Designing a minibinder against an HTH arsR-type domain-containing protein

The binder covers a mostly helical surface on its target, an HTH arsR-type domain-containing protein from Bacteroidota. This surface runs from a glutamate-rich patch across a hydrophobic stretch to a loop.

Target sequence: MVIKYFMGATKAQHFTEAQNQLANYAKALAHPARIAILQYLLKQQTCICSNLVEELPLAQATISQHLKELKAVGLIKGNVEGTSVCYCIDHEKWEEVRATFLLLFTGKVAHTNNCC

Starting binder sequence: NPIAEADARRLERIRRQYIAEMGAYRRAYDRERGDRARREALASHYNSMGRFAGLIDQRIDIVRNEDYDRRILYEFIDVVENMLRRFREALAQ

Co-folded model of the target and the binder:
Amino acid sequence: MVIKYFMGATKAQHFTEAQNQLANYAKALAHPARIAILQYLLKQQTCICSNLVEELPLAQATISQHLKELKAVGLIKGNVEGTSVCYCIDHEKWEEVRATFLLLFTGKVAHTNNCC
Amino acid sequence: NPIAEADARRLERIRRQYIAEMGAYRRAYDRERGDRARREALASHYNSMGRFAGLIDQRIDIVRNEDYDRRILYEFIDVVENMLRRFREALAQ
Repeated sequence: MVIKYFMGATKAQHFTEAQNQLANYAKALAHPARIAILQYLLKQQTCICSNLVEELPLAQATISQHLKELKAVGLIKGNVEGTSVCYCIDHEKWEEVRATFLLLFTGKVAHTNNCC
Repeated sequence: NPIAEADARRLERIRRQYIAEMGAYRRAYDRERGDRARREALASHYNSMGRFAGLIDQRIDIVRNEDYDRRILYEFIDVVENMLRRFREALAQ
């Protein structure tokens, strides 16, 4: 049986879905190696089936772990092509991430406040 | 603020288009019987459109209640309109 919450307890202050999504995406981007991998894939404009170790200043084990993390959040997708593994940026997820960050950055920042 | 209300109404119109397209996806999902991969793709796109619609709702709240940068708003609009077109094209295939 599903335990239902009553009034205030289940309606306590929650972060919005967009806030949670943004935080999850920010966590996935929070490593310079993952940024470098994404920038490399963007520059190639296609799926990459080559050994990324040869193209990036990163050890093989490090690259493999970061690819798994990017794939887990959906920013890249990987396929086996014969004996090769290919990775590409997922266009739908990329645009969803962009839209989520644009939500945050639409607000204006006051330039004339000297708080600190 | 007439400008902000016009921007909010534009976002509401896009949101309604997302909801309509989600309905078309649900109908296609309900009719698909023999292609499991296609059913899964339809469900995935449906859920993705739901997330975009949620972002549009929150952007409407910002436009109505806060001072905002219209240039960045129009970048957001370009993204969600482009994705709606791609969802429509994907369903037609």

The binder's second and third helices lie against the target from His91 to Thr106, and the loop between them reaches target Lys108. All structures and effects described here come from computation, and none is measured in the laboratory. Each candidate adds mutations to the parent sequence, meaning the best binder so far.

Q: What happens on mutating phenylalanine 76 to tryptophan and methionine 83 to serine, both in the third helix?

A: Predicted affinity decreases sharply. In the parent sequence, Phe76 rests on target Ala99 and Leu102, and Met83 on target Glu92 and Glu95. The candidate cannot be placed reliably, so crowding by tryptophan and lost packing with serine are only possible explanations.

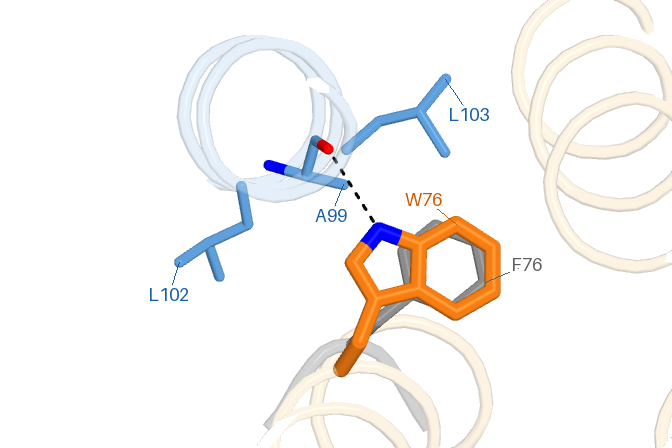
Phenylalanine 76 to tryptophan, with the old side chain gray, the new one orange, and target Ala99, Leu102 and Leu103 blue. Here and below, any dashes link polar atoms that lie close in one sampled model; the text follows the consensus of the predictions, so the two can differ.

Q: What about phenylalanine 52 to asparagine, in the second helix, with phenylalanine 76 to methionine?

A: The pair is predicted to impair binding. It removes the rings that cover target Glu95 and Glu96 (from position 52) and Ala99 and Leu102 (from position 76). Their broad faces may help seat the binder, but no dependable arrangement of the complex emerges to confirm this.

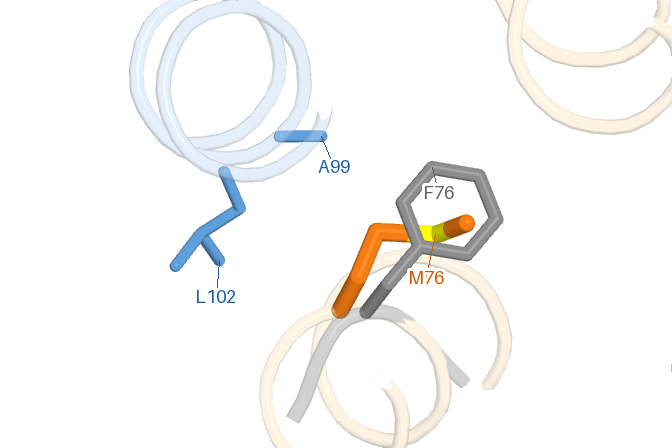
Phenylalanine 76 to methionine, beside target Ala99 and Leu102.

Q: Does mutating glutamine 58 to asparagine, in the second helix, matter?

A: Predicted affinity is about the same, and the parent sequence stays. The shorter amide still lies against target Leu103, which suggests that either length serves here.

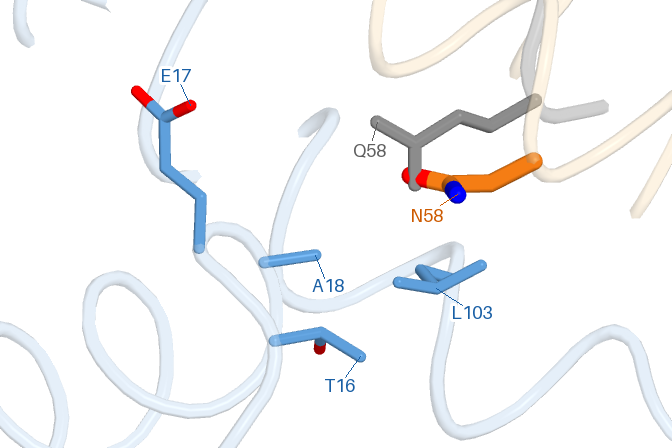
Glutamine 58 to asparagine, with target Thr16, Glu17, Ala18 and Leu103.

Q: How does histidine 45 to lysine, in the second helix, fare with methionine 83 to alanine?

A: Predicted affinity decreases. Binder Lys45 replaces a hydrogen bond to target Glu92 with a salt bridge, while Ala83 loses methionine's hold on target Glu92 and Glu95. The lost packing may outweigh the new charge pair, although neither mutation is tested alone.

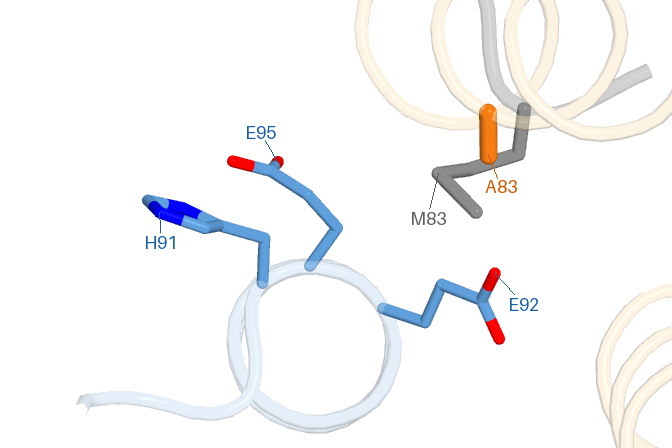
Methionine 83 to alanine, with target His91, Glu92 and Glu95.

Q: What follows from leucine 55 to phenylalanine, glutamine 58 to histidine and aspartate 69 to glutamate?

A: Predicted binding hardly changes, so the set is not kept. On the second helix, Phe55 retains target Ala99 and Thr100 and spreads to Ala18, Gln21, Glu96 and Leu103, while binder His58 also reaches target Ala18. In the binder's loop, Glu69 meets target Lys108 but loses the backbone hydrogen bond with Thr106. Gains and losses may cancel.

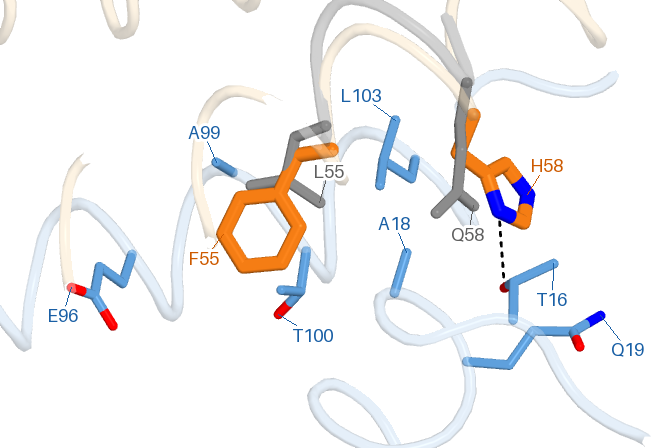
Leucine 55 to phenylalanine and glutamine 58 to histidine, with target Ala18, Glu96, Ala99, Thr100 and Leu103.

Q: What does aspartate 67 to glutamate do in that loop?

A: It leaves predicted affinity essentially unchanged and is set aside. Binder Asp67 lies against target Lys108, whereas glutamate only grazes Gly107 and Lys108, so the original contact probably contributes little.

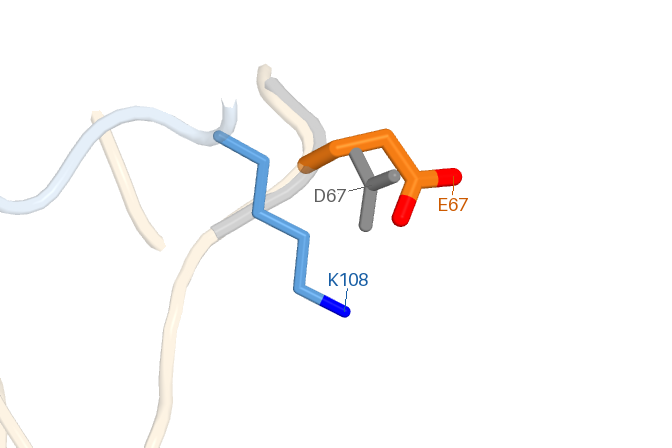
Aspartate 67 to glutamate, near target Lys108.

Q: What is the effect of glutamate 21 to valine and tyrosine 25 to leucine, in the first helix?

A: Predicted affinity increases, and this candidate becomes the parent sequence. Neither position has a lasting contact with the target, before or after. Binder Arg59 gains a hydrogen bond to the backbone of target Ala99, but the contacts do not explain how these distant mutations act.

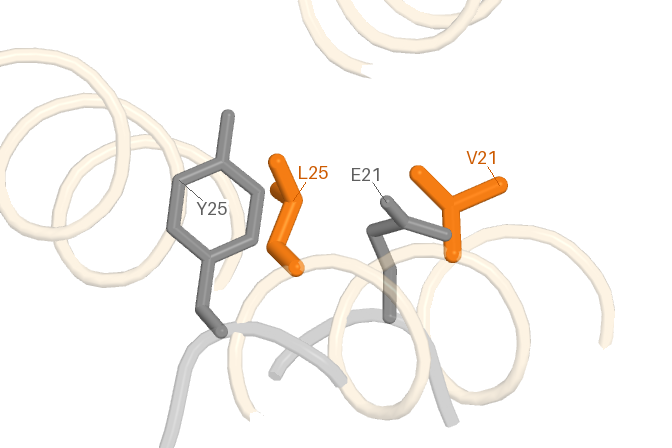
Glutamate 21 to valine and tyrosine 25 to leucine, with no target residue close enough to draw.

Q: What comes of arginine 51 to lysine, in the second helix, with methionine 83 to serine?

A: These mutations are predicted to impair binding. Like arginine, binder Lys51 forms a salt bridge with target Glu96 and sits near the like charge of target Lys93. Binder Ser83, however, scarcely reaches target Glu92 and Glu95, making the loss of methionine the likelier cause.

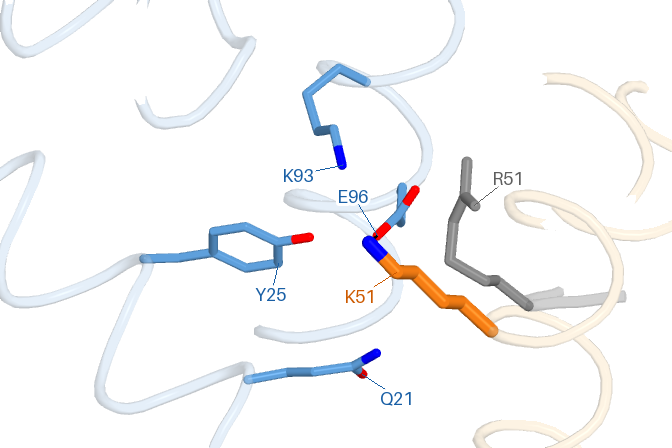
Arginine 51 to lysine, with target Gln21, Tyr25, Lys93 and Glu96.

Q: How about phenylalanine 52 to tryptophan, glutamate 75 to arginine and arginine 86 to glutamine?

A: There is a large decrease in predicted affinity. In the parent sequence, Phe52 fits against target Glu95, Glu96 and Ala99, while Glu75 and Arg86 on the third helix meet target Leu102 and His91, respectively. Tryptophan may be too bulky, but the modelled complex is too uncertain to single out a cause.

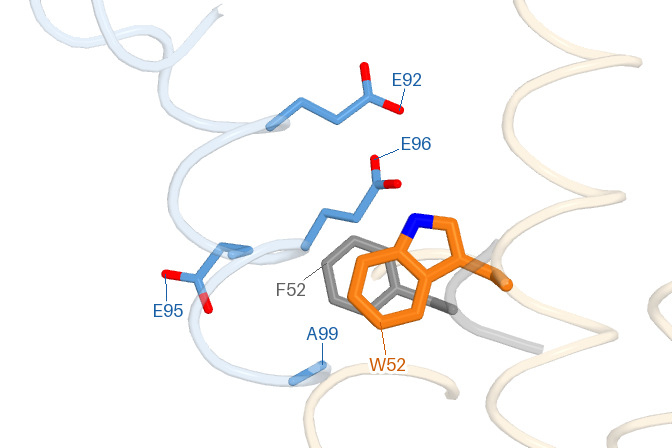
Phenylalanine 52 to tryptophan, with target Glu92, Glu95, Glu96 and Ala99.

Q: Does glycine 54 to asparagine, in the second helix, make a difference?

A: Predicted affinity holds about level, and glycine stays. The position goes from no stable contact to brushing target Glu17, apparently too lightly to matter.

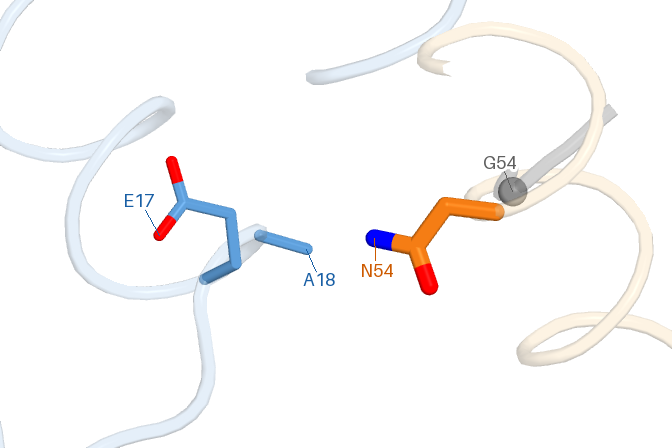
Glycine 54 to asparagine, near target Glu17 and Ala18.

Q: What happens with leucine 55 to arginine, tyrosine 68 to arginine and phenylalanine 76 to tryptophan?

A: The combination is predicted to impair binding severely, and it yields no trustworthy placement on the target. In the parent sequence, Leu55 and Phe76 cover target Ala99, Thr100 and Leu102, and the loop's Tyr68 leans on target Thr106. Burying charge on this uncharged surface is plausibly costly, as is the larger ring.

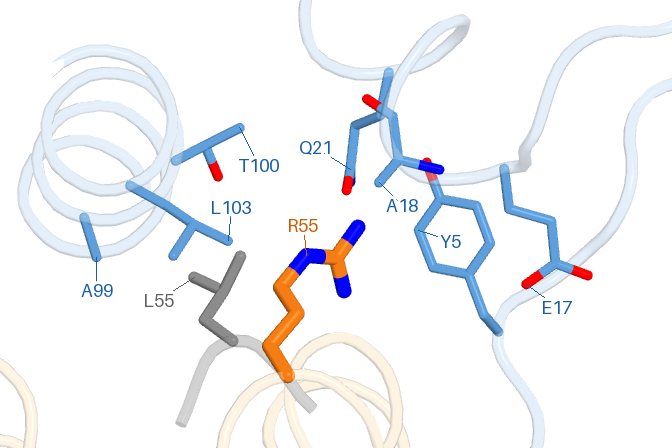
Leucine 55 to arginine, with target Ala18, Gln21, Ala99, Thr100 and Leu103.

Q: What do alanine 53 to leucine, arginine 59 to methionine and isoleucine 62 to leucine do in the second helix?

A: Predicted affinity increases greatly, and all three enter the parent sequence. Binder Met59 gives up arginine's hydrogen bonds to target Ala99 and Thr106 and nestles against Leu103 and Thr106. Binder Leu62 only skims those two residues, Leu53 makes no steady contact, and Ile72 newly reaches target Leu102. A flexible nonpolar chain at position 59 may suit this patch better than a charge, but the credit belongs to the set.

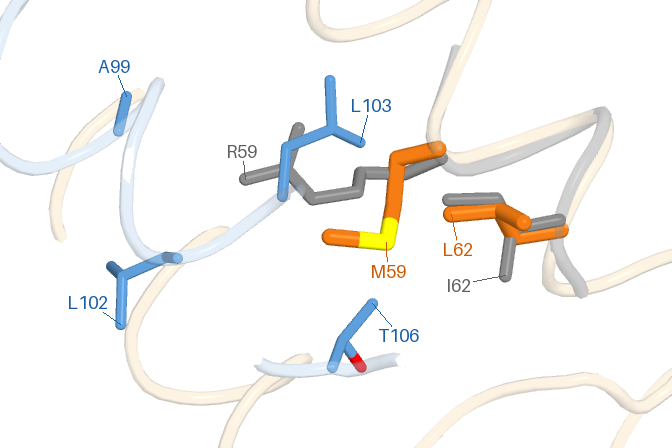
Arginine 59 to methionine and isoleucine 62 to leucine, with target Ala99, Leu102, Leu103 and Thr106.

Q: How does the binder respond to arginine 51 to glutamate with phenylalanine 87 to histidine?

A: Its predicted affinity decreases. Binder Glu51 gains a hydrogen bond to target Gln21, but the salt bridge with target Glu96 gives way to a probably repulsive pairing of negative charges. On the third helix, His87 keeps little of phenylalanine's contact with target Glu92. Hydrogen bonds from binder His45 and Arg86 also disappear.

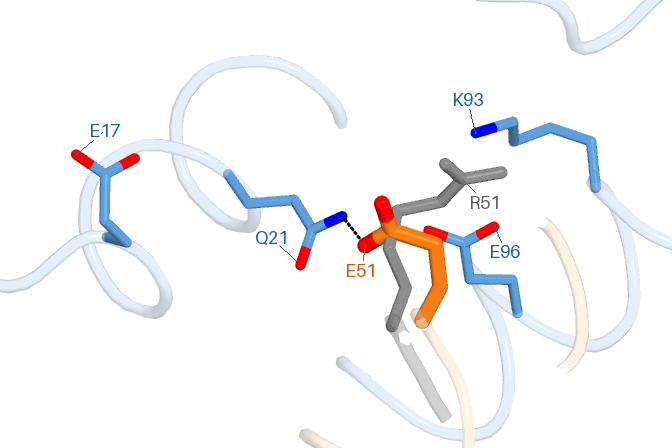
Arginine 51 to glutamate, with target Glu17, Gln21, Lys93 and Glu96.

Q: What does aspartate 67 to proline do in the loop?

A: It is predicted to improve binding and joins the parent sequence. Where Asp67 only brushes the target, Pro67 forms a backbone-to-backbone hydrogen bond with target Lys108, although binder Asp69 loses some contact with target Thr106. Proline restricts the backbone and may hold the loop in a suitable shape.

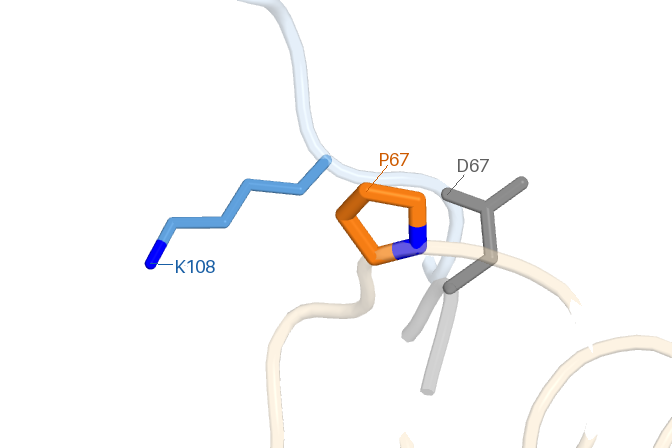
Aspartate 67 to proline, near target Lys108.

Q: What results from methionine 59 to tryptophan with arginine 86 to glutamine?

A: Predicted affinity decreases steeply. Binder Trp59 adds contact with target Leu102, and binder Gln86 hydrogen-bonds to target His91. However, binder Phe76, Tyr68 and Pro67 lose their respective links to target Leu102, Thr106 and Lys108. The large ring may displace its neighbours, though glutamine could share the blame.

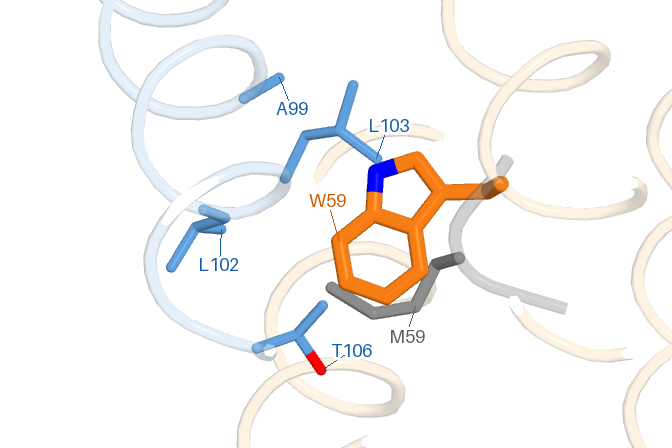
Methionine 59 to tryptophan, with target Ala99, Leu102, Leu103 and Thr106.

Q: What about alanine 20 to arginine, in the first helix, with aspartate 35 to asparagine, in the loop after it?

A: Predicted binding is much the same, and neither is adopted. This fits their location, since neither position engages the target before or after.

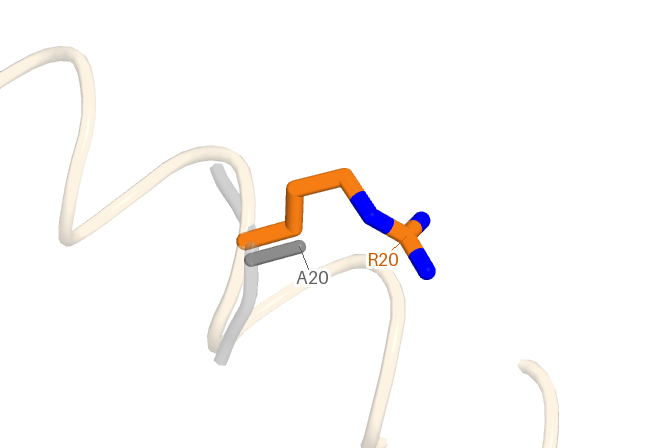
Alanine 20 to arginine, with no target residue near enough to show.

The best design overall carries glutamate 21 to valine, tyrosine 25 to leucine, alanine 53 to leucine, arginine 59 to methionine, isoleucine 62 to leucine and aspartate 67 to proline. Its predicted affinity is far higher than that of the starting binder, and its interface is modelled with confidence.

Final binder sequence: NPIAEADARRLERIRRQYIAVMGALRRAYDRERGDRARREALASHYNSMGRFLGLIDQMIDLVRNEPYDRRILYEFIDVVENMLRRFREALAQ

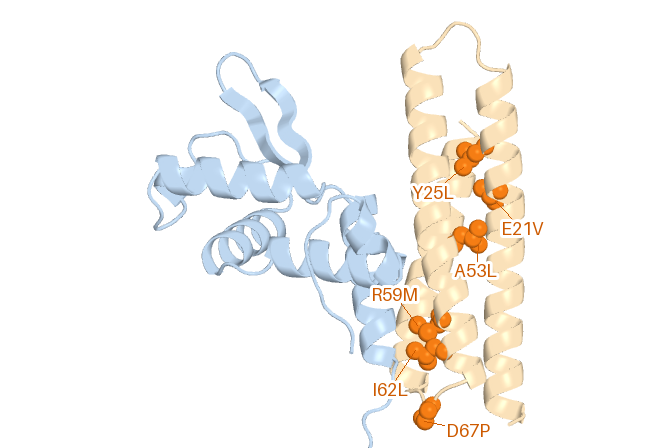
The whole final complex, with the target pale blue, the binder pale orange and the side chains that differ from the start as orange spheres.

Against this target, the predictions favor a nonpolar binder core of Phe52, Leu55, Met59, Ile72 and Phe76, laid along the target helix from Glu95 to Thr106. At the acidic end, they favor a positive side chain at binder position 51 for target Glu96, and a long one such as Met83 across target Glu92 and Glu95. At the other end, they favor proline at binder position 67, with the loop's backbone bonding to target Thr106 and Lys108. Binder position 58 tolerates other polar residues, and position 55 appears to accept phenylalanine.

The predictions argue against tryptophan at binder positions 52, 59 or 76, removing the rings at 52 and 76, arginine at 55 or 68, a negative charge at 51, a short side chain at 83, and glutamine at 86. Each of these cautions is inferred from candidates that carry several mutations at once.